Designing a nanobody against a PRD domain-containing protein

Target, a PRD domain-containing protein from Pasteurellaceae: MQRFEILYQAKMIDKPVLHLISQLRQQLLQSGIDCKMSQVEMLLTHLAMALMRIRQNNIETVGLDAQSMQEIQSSEVYPQLLAYHHNMLALIQAEFPDLVIPESENSYLIANWYSLSLIRADCFKPIVLS

Starting nanobody, numbered sequentially along the chain: QVQLQESGGGLVQAGGSLRLSCKASGIIFRLYEMTWYRQAPGKERELVALIATNGVGGTVDSVKGRFTISRDNVQNTVYLEMNNLKPEDTAVYYCNANPSSKYLFYWGQGTQVTVSS

The two are predicted to dock like this:
Amino acid sequence: MQRFEILYQAKMIDKPVLHLISQLRQQLLQSGIDCKMSQVEMLLTHLAMALMRIRQNNIETVGLDAQSMQEIQSSEVYPQLLAYHHNMLALIQAEFPDLVIPESENSYLIANWYSLSLIRADCFKPIVLS
Amino acid sequence: QVQLQESGGGLVQAGGSLRLSCKASGIIFRLYEMTWYRQAPGKERELVALIATNGVGGTVDSVKGRFTISRDNVQNTVYLEMNNLKPEDTAVYYCNANPSSKYLFYWGQGTQVTVSS
Repeated sequence: MQRFEILYQAKMIDKPVLHLISQLRQQLLQSGIDCKMSQVEMLLTHLAMALMRIRQNNIETVGLDAQSMQEIQSSEVYPQLLAYHHNMLALIQAEFPDLVIPESENSYLIANWYSLSLIRADCFKPIVLS
Repeated sequence: QVQLQESGGGLVQAGGSLRLSCKASGIIFRLYEMTWYRQAPGKERELVALIATNGVGGTVDSVKGRFTISRDNVQNTVYLEMNNLKPEDTAVYYCNANPSSKYLFYWGQGTQVTVSS
């Protein structure tokens, strides 16, 4: 969490985003995710910055290219990755009920989950969606 | 091709000082959050300091008051000033570049810092 506290003090993220990141980080730890925590922190950083961009109406207008998206969607890890992604989206909806995630930003968030599996293919564990 | 090259490591006595540098190429440097991590033998990499794209930096509590991070966007270089070094600061120090708008990030090869008692 110290990374995100520094980003908050630097005014790169605000308190609602800091709160969301803290909640998601705790859920990932509780899920028994077997990824390098430095890589999970990078994923959480990209999420935090994406949320700030979306809320400031300064989105990435071009998403992940179709070939890269096909690689991710055809991977063996995609069902487990998507479960983590949907759990993250549920937390975002709870914190920001009116926020709409553009598909361009959504594609990069999915790519962030996929990048964890490139370091350790079995890093995702089954999670309970609720 | 993206490259991050750390330098400035070495052997120093406890209480001494070192300045690490990390020169970046192949990126638009001003758009990247720059971070120093360190890894002692048998341990995970741990955050040491980061500096945001707006030039505001910070350190973790264990090195607060002893380490200072800064960046030079003209020279495409991030620095870590390390003062009052302790044996527990002995590690390989890694530079990391992280774009806020993408999913990719880059690591340097590391520079060894050894603090003798």

All structures and binding outcomes here were computed, and none was measured.

1. Scoring G58E suggested poorer binding to the target. In the binder's CDR2, G58 had only grazed target I6, and the glutamate design could not be placed reliably, leaving the cause unclear. The starting nanobody remained the template, the best design so far.

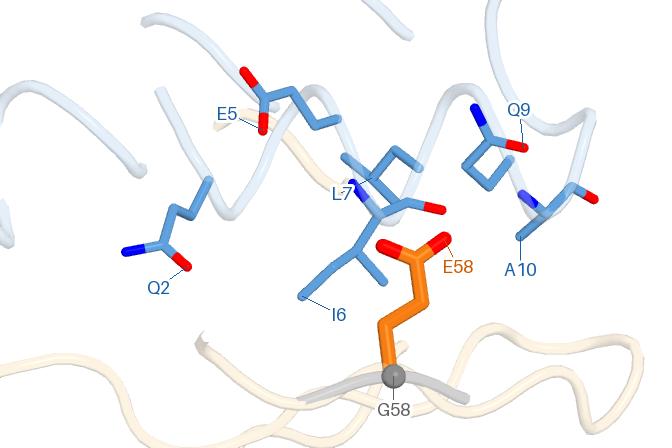
G58E laid onto the template's pose near target I6, Q9 and A10, with the old residue gray, the new one orange and target residues blue. Dashes in these pictures mark polar contacts in a single prediction; the text counts only contacts that most of the models share.

2. Per the model, V56F+N98D probably boosted affinity. In CDR2, V56 had rested on target A10, and the larger phenylalanine covered Q9 too. In CDR3, D98 kept the hydrogen bond and packing with target H46, a plausible partner for a carboxylate, but lost contact with M42. Neither replacement could be credited alone, and both entered the template.

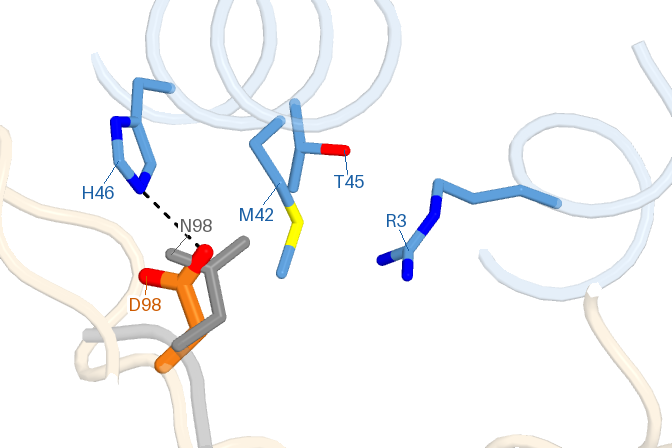
N98D near target M42, T45 and H46.

3. Per the model, N54Q+F56L+F105G probably impaired recognition severely, and it was discarded. Binder N54 had hydrogen-bonded to the backbone of target A10, F56 had covered Q9 and A10, and F105 in CDR3 had lain against target Q39 and M42. No dependable complex emerged, perhaps because two rings were removed while a hydrogen-bonding side chain was lengthened.

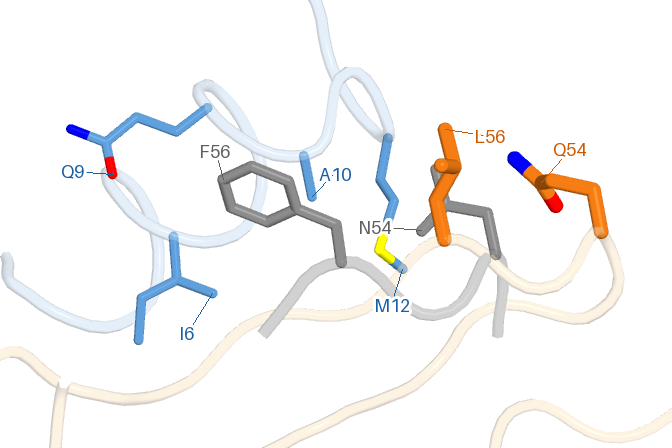
N54Q and F56L near target Q9, A10 and M12.

4. With F56L+D98E+K102R, the binder was expected to bind far worse, so the template stood. Besides the contacts of F56 and D98, this put at risk those of CDR3 K102, which lay against target E60 and Y108 and hydrogen-bonded through its backbone to N112. The replacements conserved charge but altered shape, and without a trustworthy pose none could be singled out.

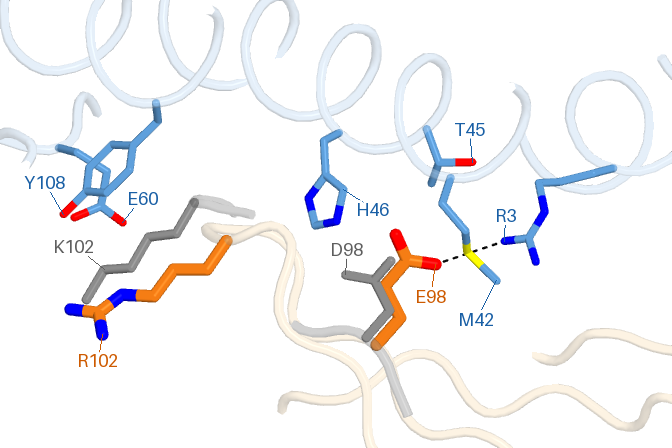
D98E and K102R near target H46, E60 and Y108.

5. Our model suggested that F56E+S100N left recognition about the same, and the template was kept. Binder E56 retained contact with target A10 but lost Q9. In CDR3, N100 touched target M49 and hydrogen-bonded to R53 just as serine had. That bond used the binder's backbone, which may explain why it survived a new side chain.

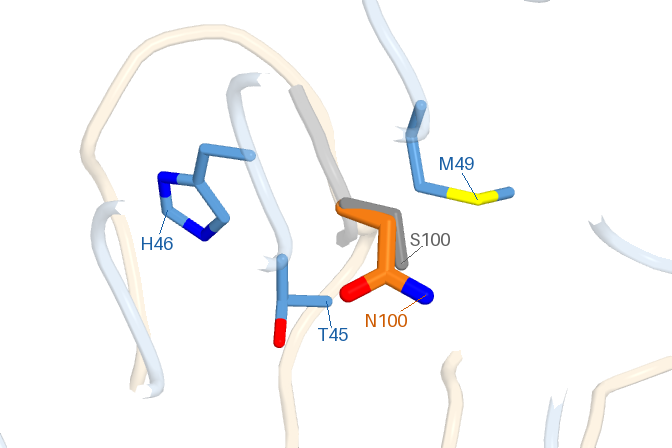
S100N near target T45, H46 and M49.

6. For L50D+N54F+Y103H, the prediction was a large setback, and nothing was carried forward. In CDR2, L50 had nestled against target R3, I6 and L7, while Y103 in CDR3 had met target L64, Y108, A111 and N112. The new design found no convincing placement. A charge in a greasy patch, loss of the N54 hydrogen bond and a smaller ring at 103 could each have contributed.

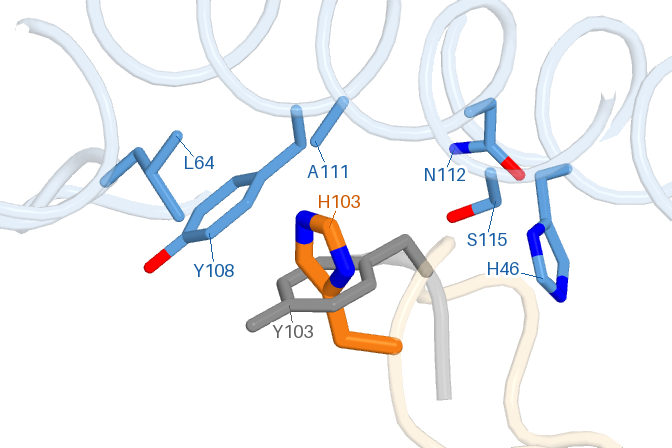
Y103H laid onto the template's pose near target L64, Y108, A111 and N112.

7. Scoring S101A suggested poorer binding, so serine stayed. This CDR3 residue had hydrogen-bonded to target E60, and alanine lacks a hydroxyl to offer a carboxylate. That was a plausible cause, although the new complex was too uncertain to confirm it.

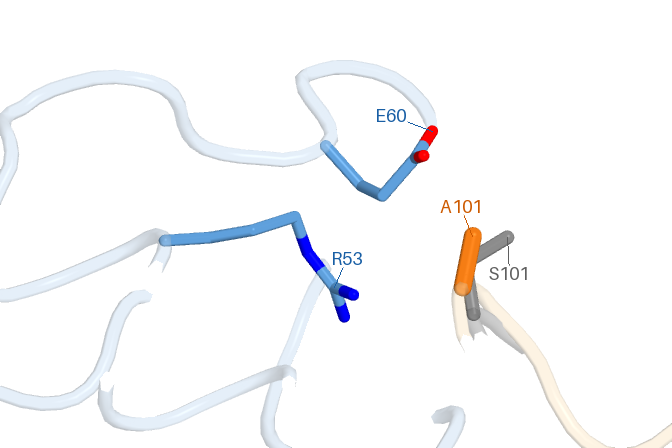
S101A near target R53 and E60.

8. Per the model, Y32T+T53S probably raised affinity greatly, and this became the template. Direct contacts did not explain it: position 32 in CDR1 made no steady contact before or after, and 53 in CDR2 still only brushed target M12. In CDR3, however, S101 took over from S100 the contact with target M49 and the backbone bond to R53, while binder K102 gained a salt bridge to target E60. The pair may have acted indirectly, by letting that loop settle differently.

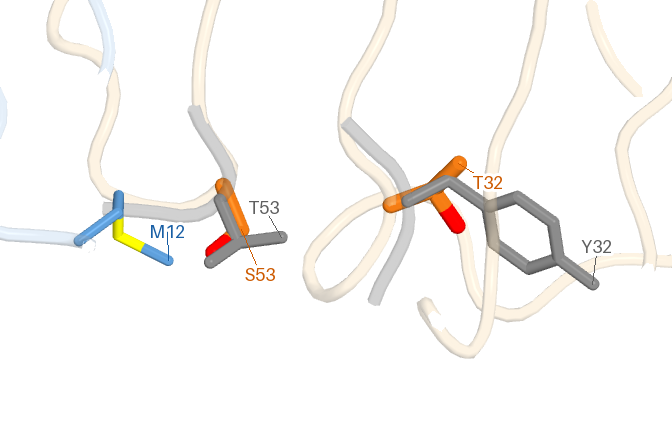
Y32T and T53S, shown with target M12.

9. Per the model, G58L probably impaired recognition severely, and the template kept its glycine. That residue had lightly touched target I6, yet a hydrophobic leucine there yielded no reliable complex. Its branched shape may have fitted poorly, but the contacts did not settle the matter.

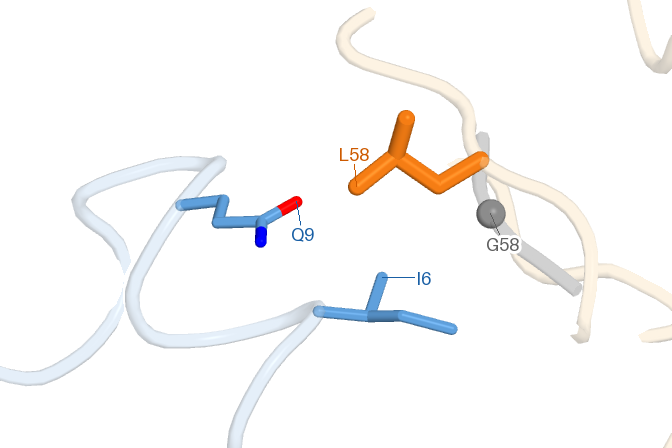
G58L near target I6 and Q9.

10. With S101T+Y103D+F105D, the binder was predicted to bind far worse, and the design was dropped. Binder S101 had engaged target M49 and R53, Y103 had covered target L64, Y108 and A111, and F105 had met target Q39, M42 and H46. No credible pose remained. Small charged groups were probably poor substitutes for rings on these partly nonpolar surfaces, though the threonine may also have mattered.

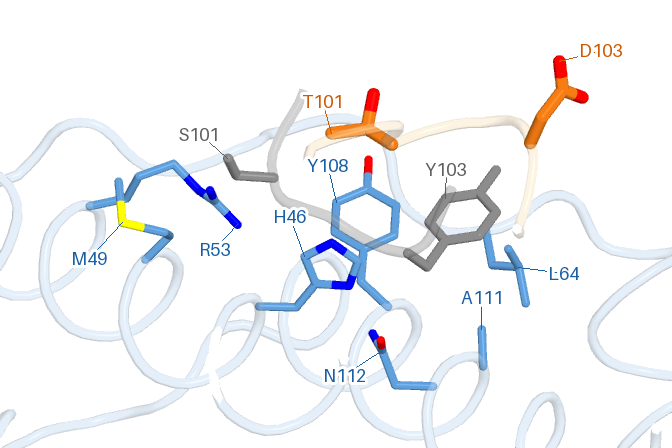
S101T and Y103D laid onto the template's pose near target M49, R53, L64 and Y108.

11. Our model suggested that L104F hindered recognition, so it was not adopted. Both leucine and phenylalanine at this CDR3 position merely skimmed target H46. The extra bulk bought no new packing, and the contacts left the decline unexplained.

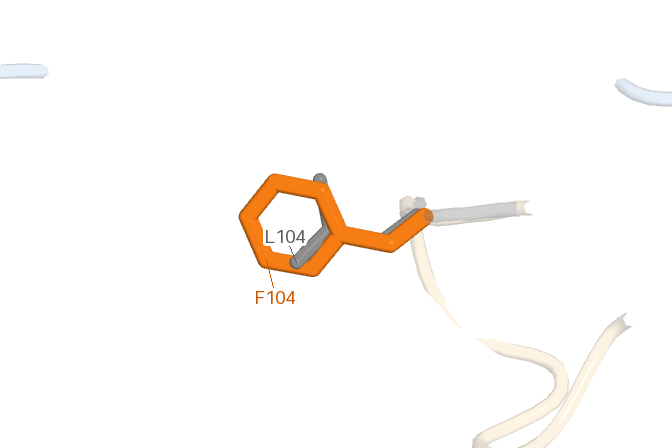
L104F, with no target residue near enough to draw.

12. For T35M+A52S, the computed result was a large setback, leaving the template unchanged. In CDR1, T35 had just reached target R3, and in CDR2, A52 had sat against target M12. The new arrangement was uncertain. Methionine might have crowded R3, the salt-bridge partner of binder E33, or a serine hydroxyl might have suited the nonpolar M12 poorly.

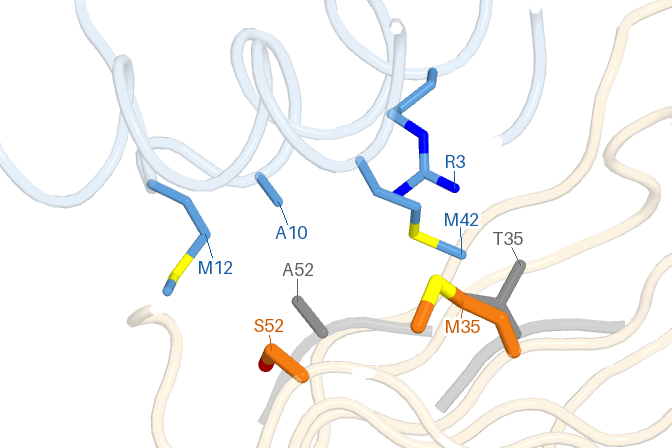
T35M and A52S near target R3, A10, M12 and M42.

13. Scoring F105L suggested poorer binding, and phenylalanine was retained. Its ring had spanned target Q39, M42 and H46, whereas leucine reached only M42. This single replacement implied that the position needed breadth as well as hydrophobicity.

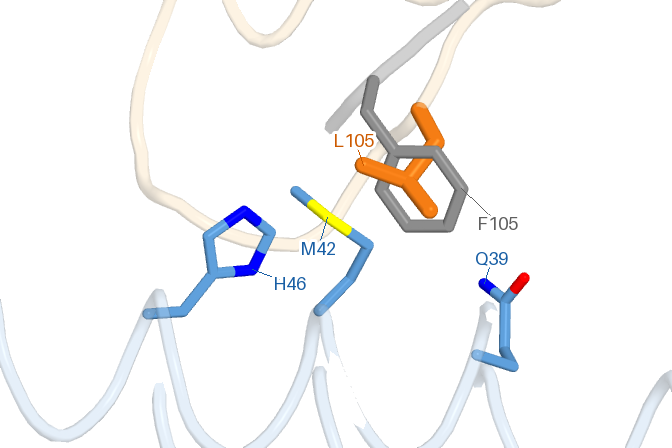
F105L near target Q39, M42 and H46.

14. Per the model, L104D probably boosted affinity, and it joined the template. Aspartate grazed target H46 as leucine had, and binder F105 lost its packing on H46, so the contacts did not account for the gain. Together with L104F, the result suggested that this marginal position preferred a small polar or acidic group to a greasy one.

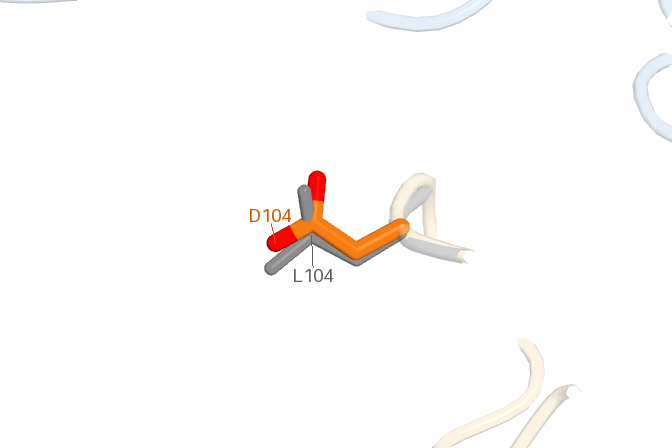
L104D, with no target residue close enough to show.

15. Per the model, I28D+R30S+G58E probably enhanced recognition, and all three were carried forward. Positions 28 and 30 in CDR1 had no lasting target contact in either form, while binder E58 now leaned on target I6, presumably through its methylene groups. G58E alone had fared worse in design 1, so its effect may have depended on the intervening replacements, or its two companions may have outweighed a cost.

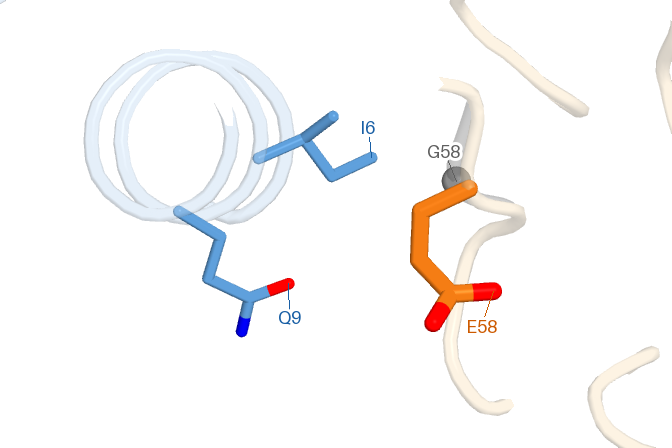
G58E near target I6 and Q9.

16. With L50V+S101N+F105D, the binder was expected to bind far worse, and the template was kept. The shorter V50 held target I6 but lost R3 and L7, and binder D105 held target M42 but lost Q39. Binder N101 preserved the contact with target M49 and the backbone bond to R53. Reduced packing at 50 and 105 was the likeliest explanation, though neither replacement was isolated.

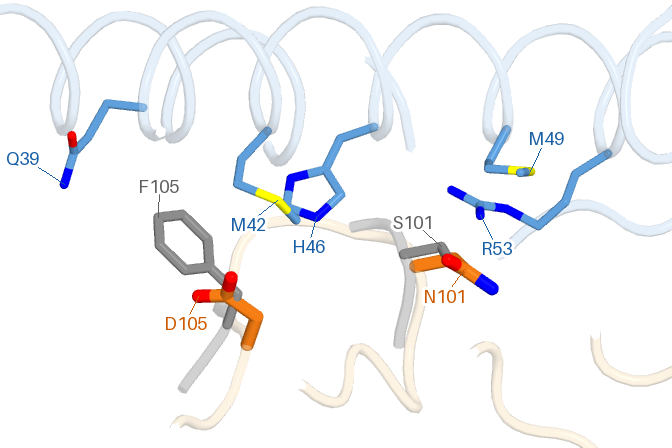
S101N and F105D near target Q39, M42, M49 and R53.

The best design overall came from design 15. It carried I28D+R30S+Y32T+T53S+V56F+G58E+N98D+L104D and was predicted to bind far better than the start, with a confidently modelled interface.

Final sequence: QVQLQESGGGLVQAGGSLRLSCKASGIDFSLTEMTWYRQAPGKERELVALIASNGFGETVDSVKGRFTISRDNVQNTVYLEMNNLKPEDTAVYYCNADPSSKYDFYWGQGTQVTVSS

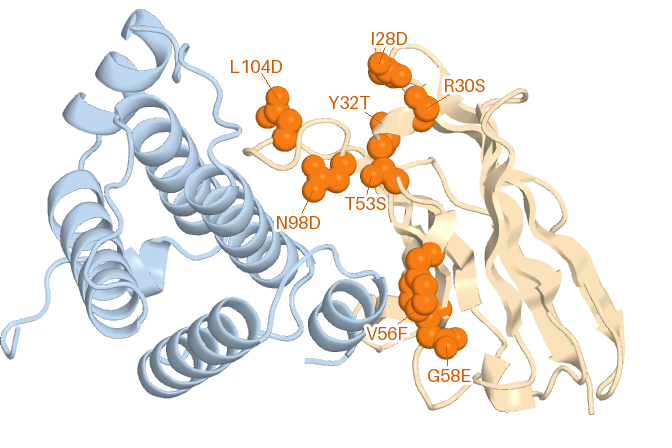
The whole final complex, with the target pale blue, the binder pale orange and side chains that differ from the start as orange spheres.

Along the target's N-terminal helix and the adjoining loop, the predictions favored a binder with acidic E33 and hydrogen-bonding Y37 at target R3, and leucines at 47 and 50 for packing. The favored binder also had a small A52 against target M12 and an amide at 54 for the backbone of target A10. Binder F56 and E58 added contact along the helix, although a design with glutamate at 56 fared about as well.

In CDR3, the predictions favored D98 at target H46, serine at 101 beside target M49 and R53, and a positive K102 opposite target E60. They also favored two broad rings: Y103 on target L64, Y108 and A111, and F105 on target Q39 and M42. Small polar or acidic residues at binder positions 28, 30, 32, 53 and 104 accompanied predicted gains despite making little contact. The predictions argued against alanine at 101, leucine at 58 or 105 and phenylalanine at 104, and against combinations that shrank or charged the packing residues at 50, 103 and 105.